# Fitting a nanobody to a microsporidian V-ATPase subunit

A surface rich in charged side chains is awkward to bind, because every charge a binder buries gives up water and needs a partner in return. Our site, on the F subunit of a microsporidian V-type ATPase, mixes glutamates and arginines with a few nonpolar groups, spread over helices and loops. The nanobody has to accommodate them all.

All structures and binding outcomes here come from computation, not from measurement.

Target sequence: MKERTLVGLIADEGMVKGFQMTGLVFDKKNPNFHMVTPTTSDEQLEQLFEELVVRPDIAIVFVGDFVAERIKTSMGRWRALVPTVLAIPTKTGCH

Starting nanobody: DVQLVESGGGLVQPGGSLRLSCAASGDIFRILAMGWYRQAPGKQRELVATITSGGYIYYADSVKGRFTISRDNAKNTVYLQMNSLRPEDTAVYYCNAKATGSGREIVDYWGQGTLVTVSS

Co-folded model of the target and the binder:
């Protein structure tokens, strides 16, 4: 049985809303998509990351580039093959 | 490093109940998730249930509605309440913790296993 069917996301509002419109499954009860802002603390960002990577139902975690920069050390310590963790460009990080 | 000690296994009749406990101790930096796996003779070890530090809970389809995972954060202890037990639940049950150890990588820790036998 394949357990890993979800995508995890930590990103700004625009990216989260964009992903929600793609038809990917998201779960409001046990959120796999997390909308964050520049004022979200590093500790909170790390906790969100840790929650997603230990879930047995997530195959891929996308991390917005501005988030990835702030939690780079924690992301570097994740060395398992699944879930795969990828940094992605966002409007918050583009300017 | 981190030691996991399971308890609560035993022999029970079909339809019966058991409660497993697992306490984590040792040089713990951060526990990200705890859970239960089981292995029946001649089969691969399978995930039964997991609970993350943020409270996310997962159950294997074969145990949904019959088993309940819970934890006591103050004691670093996870529990598995097993109700409506069936012969096919017979297995060695292993506690698992996903935690950051001294090297700060996320590492799986395992208990010694506790035998659950469901037989009339």
């Amino acid at each position: 049985m394949k357990e890993r069917t979800l995508v995890g996301l930590i990103a700004d509002e625009g990216m989260v809303k964009g992903f929600q419109m793609t038809g990917l499954v998201f779960d409001k009860k046990n959120p796999n998509f997390h909308m964050v802002t520049p004022t979200t603390s590093d500790e909170q960002l790390e906790q969100l990351f840790e929650e997603l990577v230990v879930r047995p139902d997530i195959a891929i975690v996308f991390v917005g580039d501005f988030v990835a920069e702030r939690i780079k050390t924690s992301m570097g310590r994740w060395r398992a093959l699944v879930p795969t963790v990828l940094a992605i460009p966002t409007k918050t990080g583009c300017h | 490093d981190v030691q996991l000690v399971e308890s609560g296994g035993g022999l029970v009749q079909p339809g019966g109940s058991l409660r497993l406990s697992c306490a984590a101790s040792g040089d713990i930096f951060r526990i990200l998730a705890m859970g239960w796996y089981r292995q029946a003779p001649g089969k691969q070890r399978e995930l039964v249930a997991t609970i993350t530090s943020g409270g996310y809970i997962y159950y294997a389809d074969s145990v949904k509605g019959r088993f309940t995972i819970s934890r006591d954060n103050a004691k670093n202890t996870v529990y598995l309440q097993m109700n409506s037990l069936r012969p096919e639940d017979t297995a060695v049950y292993y506690c698992n913790a996903k935690a950051t150890g001294s090297g700060r990588e996320i590492v799986d820790y395992w208990g010694q296993g506790t035998l659950v036998t469901v037989s009339s």

Residues are numbered sequentially along each chain, not by an antibody scheme. At the outset, the nanobody's CDR1 meets target E50 and V54, its CDR2 lies along target E51, N30 and the loop from R55 to D57, and its CDR3 reaches target R77 to R79. All changes are to the nanobody, and each mutant is compared with its parent, the best design up to that point.

## S53T and Y56L

With S53T and Y56L installed, the nanobody is predicted to be a far inferior binder. In the parent's CDR2, S53 hydrogen-bonds to target E51, while Y56 rests against target N30 and R55 and hydrogen-bonds to target D57. Threonine adds a branch and leucine cannot make that side-chain bond, but the mutant has no reliable pose to show which matters.

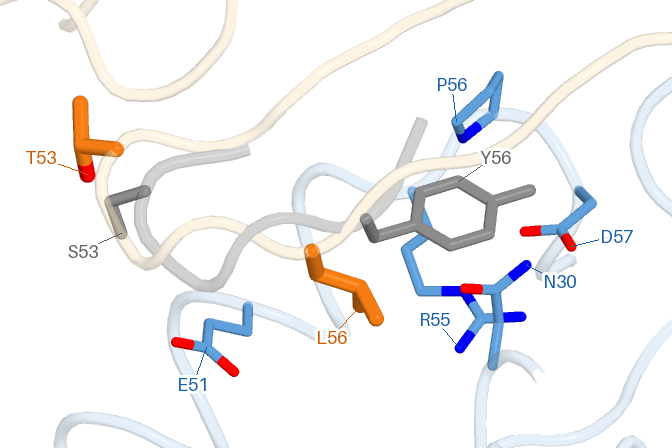
Y56L and S53T near target N30, E51, R55, P56 and D57, with old side chains gray, new ones orange and target residues blue. Here and below, any dashes link polar atoms that lie close in one sampled model; the text counts only contacts that most of the models share.

## Y56N and S102A

The Y56N/S102A variant looks like a better binder in the model, and becomes the parent. N56 gives up the tyrosine's contacts, and CDR3 position 102 has no lasting contact before or after. The nanobody resettles, losing the T52 hydrogen bond to target E51, while framework L47 reaches target E3 and Y58 meets target M1. This new hold on the target's N-terminus may explain the gain, though neither change can claim it alone.

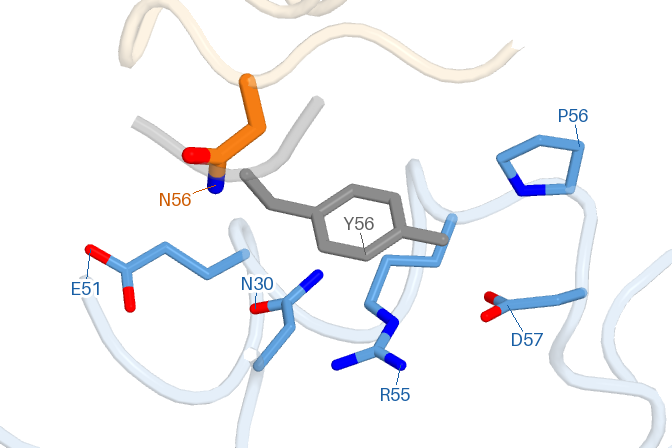
Y56N with target N30, E51, R55, P56 and D57.

## Y59T and D108N

Y59T and D108N make predicted binding weaker, so the parent stays. Y59 in CDR2 shares a backbone hydrogen bond with target M1, and D108 in CDR3 grazes target A80. Neither replacement keeps a consistent contact. The nanobody moves, regaining bonds to target E51 but loosening its hold on target M1 and E3, apparently a poor exchange.

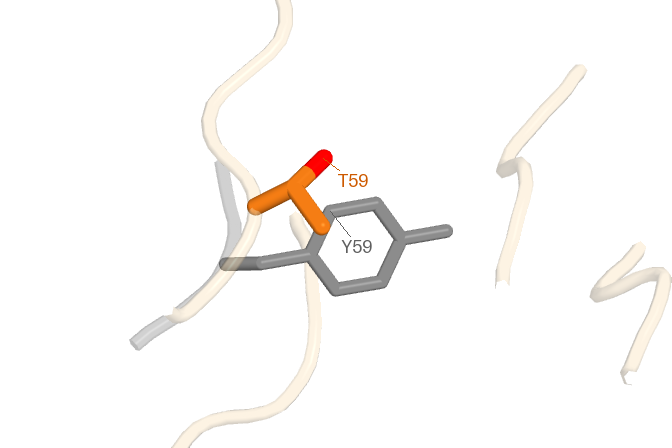
Y59T, with no target residue near enough to be drawn.

## Y58W

With Y58W installed, we expect a roughly equivalent binder, and the change is not kept. Y58 lies against target M1, R55 and P56 and hydrogen-bonds to target N30. The larger tryptophan ring sits on target P56 and D57 instead. In the shifted pose, bonds to target E51 form as bonds to the target's N-terminus break, and the two may cancel.

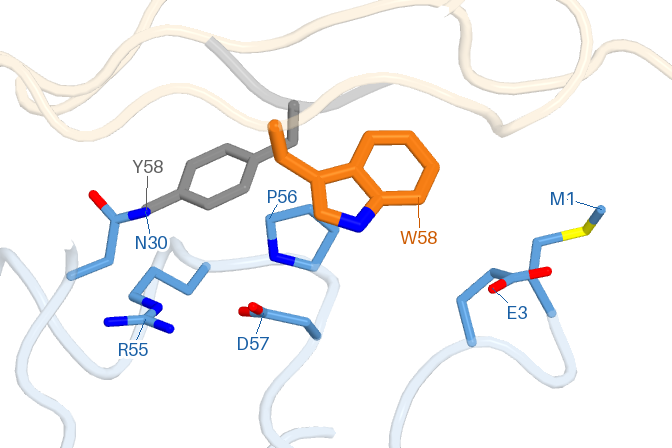
Y58W among target M1, E3, N30, R55, P56 and D57.

## K98S and R104Y

The K98S/R104Y variant looks like a much worse binder in the prediction. In CDR3, K98 stretches along target W78 and hydrogen-bonds to the backbone of target V82, whereas the short serine only brushes target V54. Y104 lies against target R77, removing a close approach of like charges. Any relief seems outweighed, perhaps by the lost lysine contacts or by the nanobody slipping from the target's N-terminus.

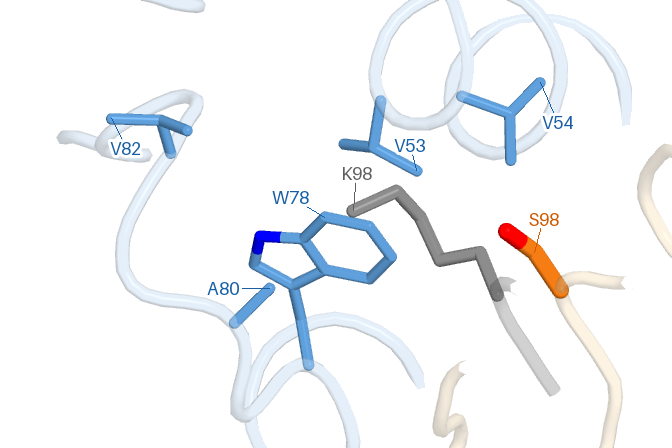
K98S with target V53, V54, W78, A80 and V82.

## L32V and E105D

L32V and E105D leave predicted binding about the same, and neither is carried forward. In CDR1, valine still covers target E50 and V54 as leucine does. In CDR3, the shorter aspartate loses glutamate's salt bridge to target R79 and just skims target R77. The nanobody repositions and gains hydrogen bonds to target E51, which may compensate.

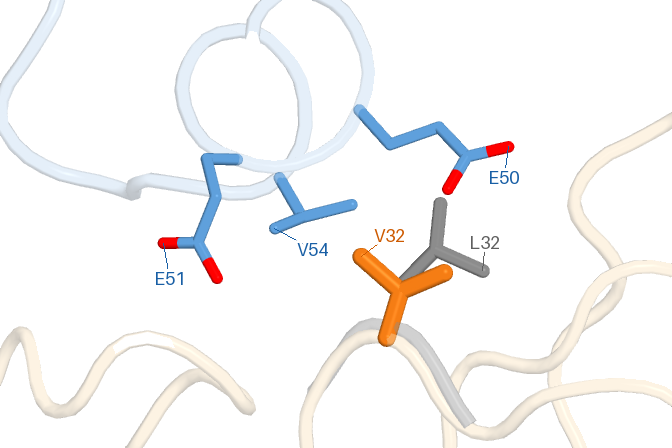
L32V beside target E50, E51 and V54, with the parent superimposed on the new pose.

## Y58S and E105Q

With Y58S and E105Q installed, the nanobody is expected to prove a far inferior binder, and no dependable pose emerges. Serine removes the ring that lies against target M1, R55 and P56. Glutamine keeps glutamate's length but lacks the charge that pairs with target R79. Either loss could contribute.

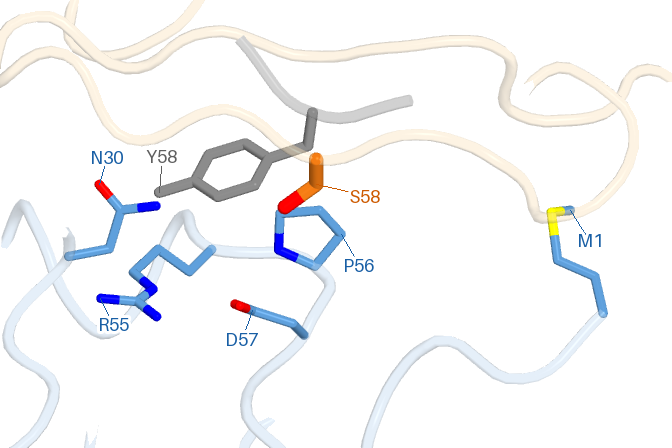
Y58S with target M1, N30, R55, P56 and D57.

## Y58D and E105R

The Y58D/E105R variant looks far worse than the parent in the model, which cannot place it with confidence. Aspartate swaps the ring on target P56 for a negative charge near target D57. Arginine turns the salt bridge with target R79 into a meeting of positive charges. Repulsion is plausible at both sites.

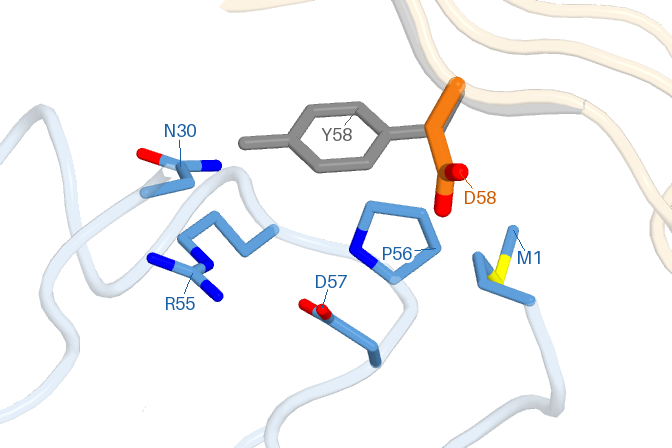
Y58D near target M1, N30, R55, P56 and D57, with the mutant overlaid on the parent's pose.

## A33Q and E105D

A33Q and E105D make computed binding weaker. Q33 in CDR1 still touches target V54, as alanine does, and this time D105 keeps the salt bridge to target R79. However, the nanobody shifts and L47 leaves target M1 and E3. Since E105D also appears in a neutral mutant, suspicion falls on the larger, polar glutamine, though it is not tested alone.

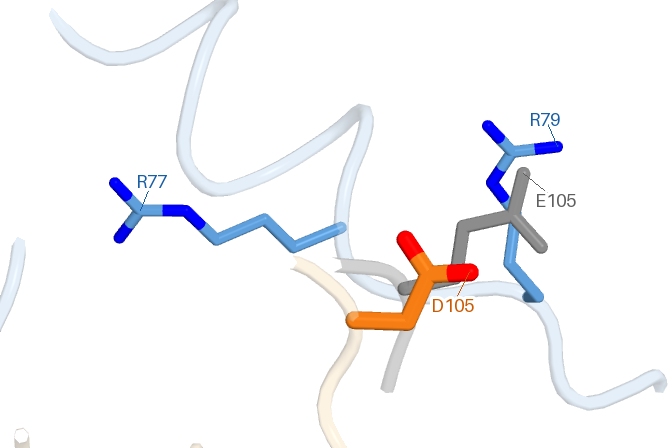
E105D with target R77 and R79.

## R30K and A33R

With R30K and A33R installed, the forecast is a far inferior binder with no trustworthy pose. In CDR1, lysine preserves the charge that R30 uses to pair with target E50. A33R is more drastic, putting a long, charged side chain where a methyl group meets target V54. Crowding is a reasonable guess, but the changes cannot be separated.

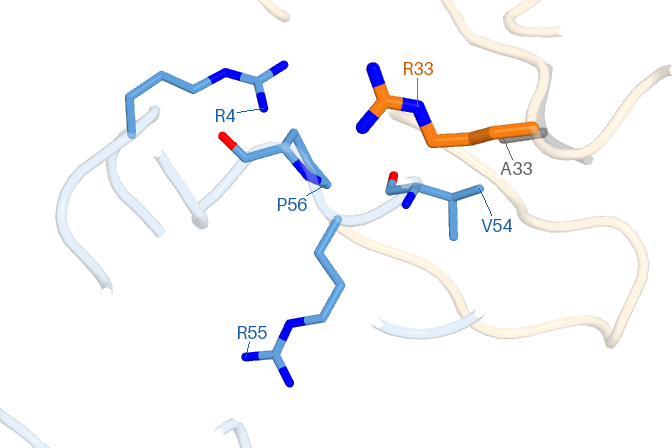
A33R near target R4, V54, R55 and P56, with the mutant overlaid on the parent's pose.

## A33E and Y58E

The A33E/Y58E variant looks like a much worse binder in the model, and its placement is uncertain. The parent's A33 and Y58 cover nonpolar groups, including target V54 and P56. Burying carboxylates there would probably cost them water and offer little in return.

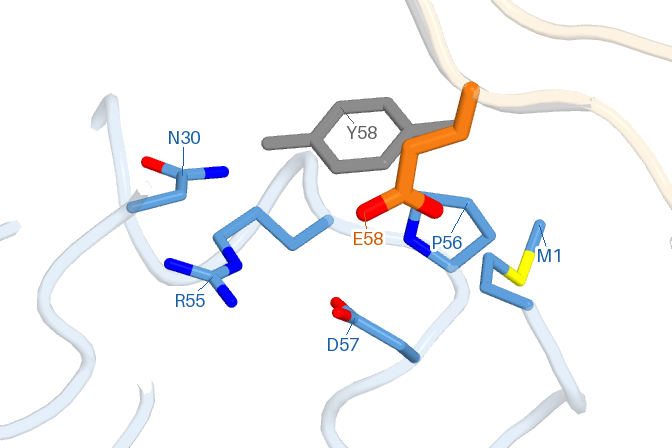
Y58E near target M1, N30, R55, P56 and D57, with the mutant overlaid on the parent's pose.

## A33G and D108L

A33G and D108L make predicted binding far weaker, leaving no convincing pose. Glycine removes the methyl group touching target V54 and makes the backbone more flexible. Leucine replaces an aspartate that only grazes target A80. Such modest contacts do not fully explain so large a drop.

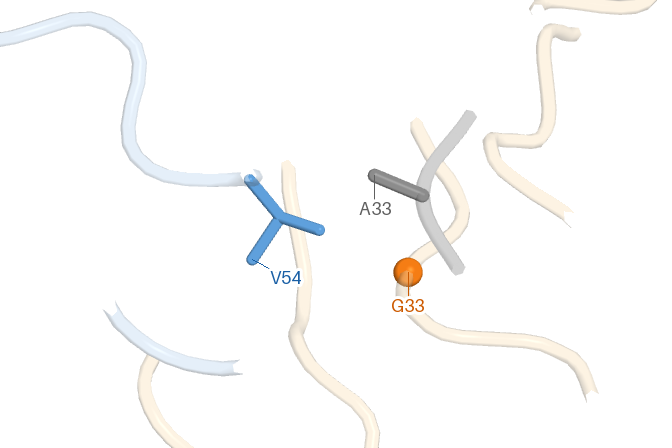
A33G beside target V54.

## Y58F

With Y58F installed, the nanobody is predicted to be a superior binder, and this becomes the parent. Dropping the hydroxyl costs the hydrogen bond to target N30, but the ring now nestles against target M1, N30, R55, P56 and D57. Elsewhere, T52, G54 and N56 gain hydrogen bonds to target E51, while K98 and I106 lose bonds to the target backbone.

This single change suggests that the ring matters more than its hydroxyl. Phenylalanine seems to let CDR2 engage target E51 while staying on target M1, which tryptophan does not manage.

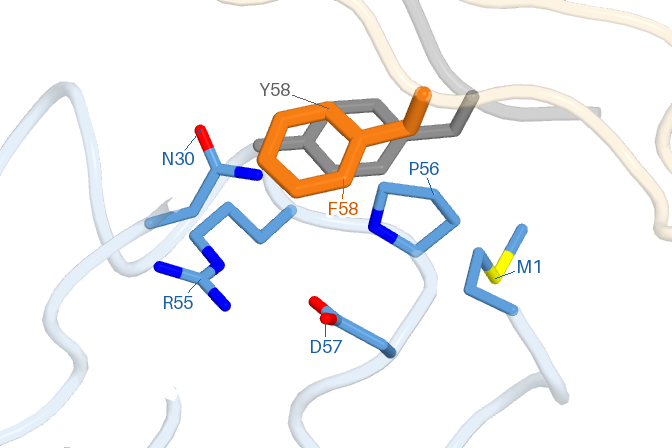
Y58F among target M1, N30, R55, P56 and D57.

## L32S and Y59W

The L32S/Y59W variant looks neither better nor worse in the model, so the parent stays. Serine gives up leucine's contact with target V54 but hydrogen-bonds to target E50, possibly an even trade. W59 retains the bond to target M1, which runs through the backbone and so need not depend on tyrosine.

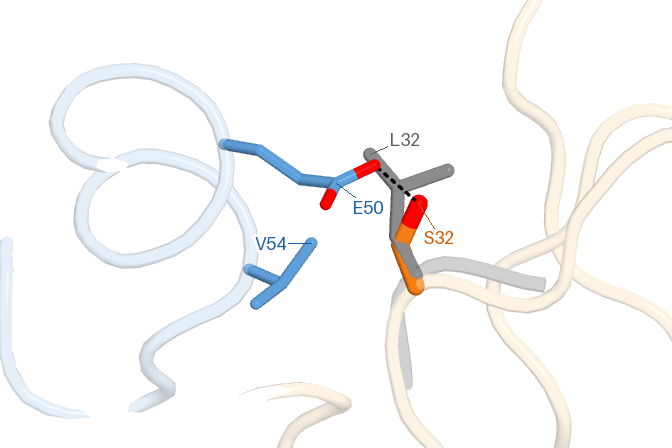
L32S with target E50 and V54.

## S53G and F58A

S53G and F58A make predicted binding weaker. Position 53 only brushes target E51, as either serine or glycine. A58 retains just a light touch on target M1 and P56 in place of the ring's broad contact, and N56 switches its hydrogen bond from target E51 to target N30. The missing ring is the likelier cause.

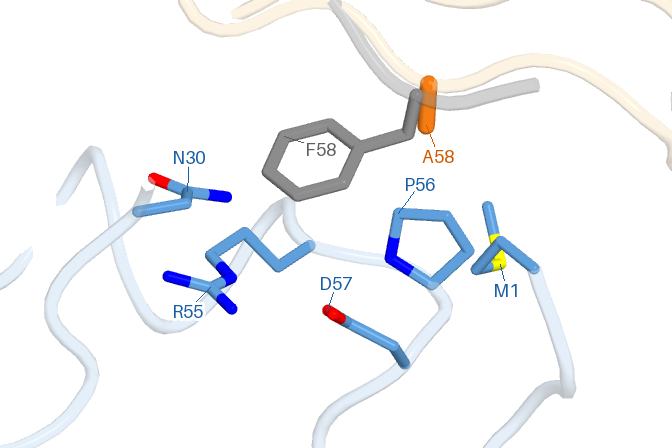
F58A with target M1, N30, R55, P56 and D57.

## G54A and T100M

With G54A and T100M installed, we expect a superior binder, and both pass into the parent. In CDR2, A54 keeps glycine's backbone hydrogen bond to target E51 and adds close contact with that residue. In CDR3, T100 has no persistent partner, but the longer methionine reaches target R77. Charged side chains have nonpolar stems, which may suit both additions, though their separate contributions are unknown.

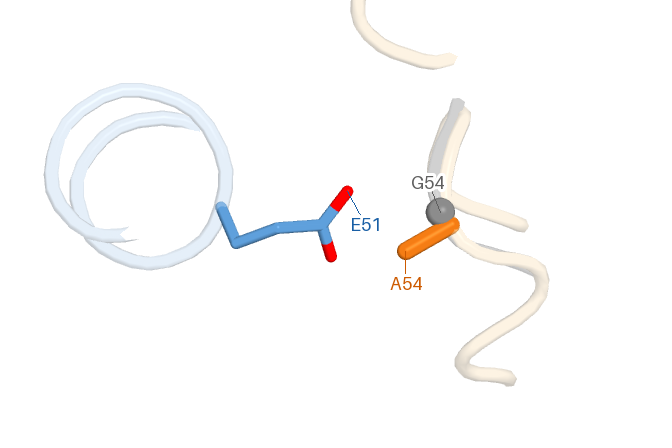
G54A beside target E51.

## I28V and R104N

The I28V/R104N variant looks like a worse binder in the prediction. Position 28 in CDR1 has no regular target contact either way. Where R104 only skims target R77, asparagine settles against it and hydrogen-bonds to the backbone of target T73 and R79. Yet R30 loses its salt bridge to target E50, and L47 leaves target E3, so distant losses may outweigh the local gains.

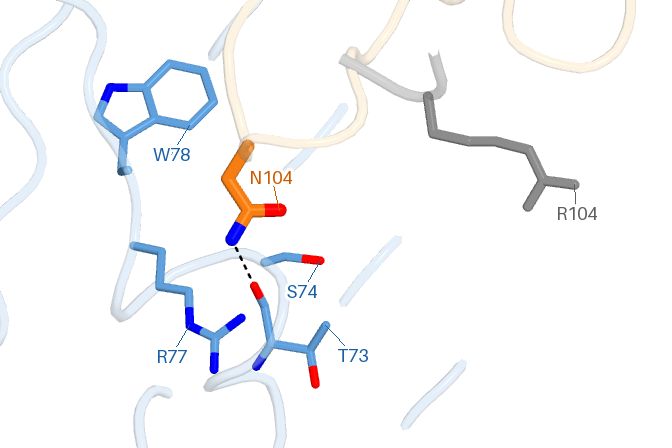
R104N near target T73, S74, R77 and W78, with the parent superimposed on the new pose.

## R104N

R104N alone also makes predicted binding weaker, so I28V is not needed for a decline. Asparagine again lies against target R77, and again the R30 salt bridge to target E50 and the L47 contact with target E3 disappear. Arginine may help maintain the overall fit, although its own faint contact does not reveal how.

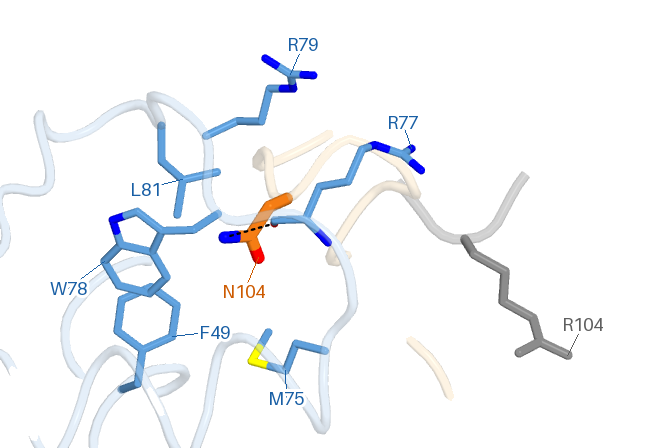
R104N near target M75, R77, W78 and R79, with the parent superimposed on the new pose.

## The resulting design

The best design carries G54A, Y56N, Y58F, T100M and S102A. It is predicted to bind far better than the starting nanobody, with a confidently modelled interface.

Final sequence: DVQLVESGGGLVQPGGSLRLSCAASGDIFRILAMGWYRQAPGKQRELVATITSAGNIFYADSVKGRFTISRDNAKNTVYLQMNSLRPEDTAVYYCNAKAMGAGREIVDYWGQGTLVTVSS

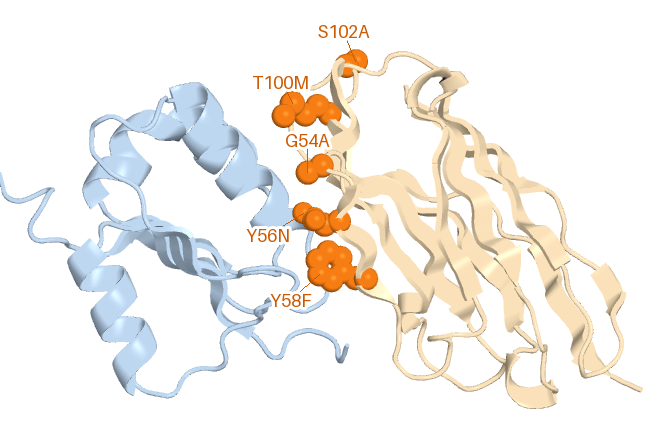
The final complex, with the target pale blue, the nanobody pale orange and side chains that differ from the start as orange spheres.

## What this target wants

The predictions favor a binder that holds the target's N-terminus and E51 together. The clearest preference is an aromatic ring at nanobody position 58, ideally phenylalanine, between target M1 and the loop around target P56. Nanobody L47, Y59 and D61 support that hold, while T52, S53, A54 and N56 offer hydrogen bonds to target E51.

Against target V54, the predictions favor alanine at position 33, although every alternative comes with a second change. Position 32 appears more forgiving, accepting valine or serine. Nanobody R30 and E105 supply opposite charges for target E50 and R79, K98 lies along target V54, and the nonpolar M100 and I106 cover target R77 and W78.

The modelled results argue against small or acidic residues at position 58, bulk or charge at 33, and a neutral or positive residue at 105, all on evidence from paired changes. They also argue against trading R104 for asparagine, which makes a closer local contact but is predicted to weaken binding overall.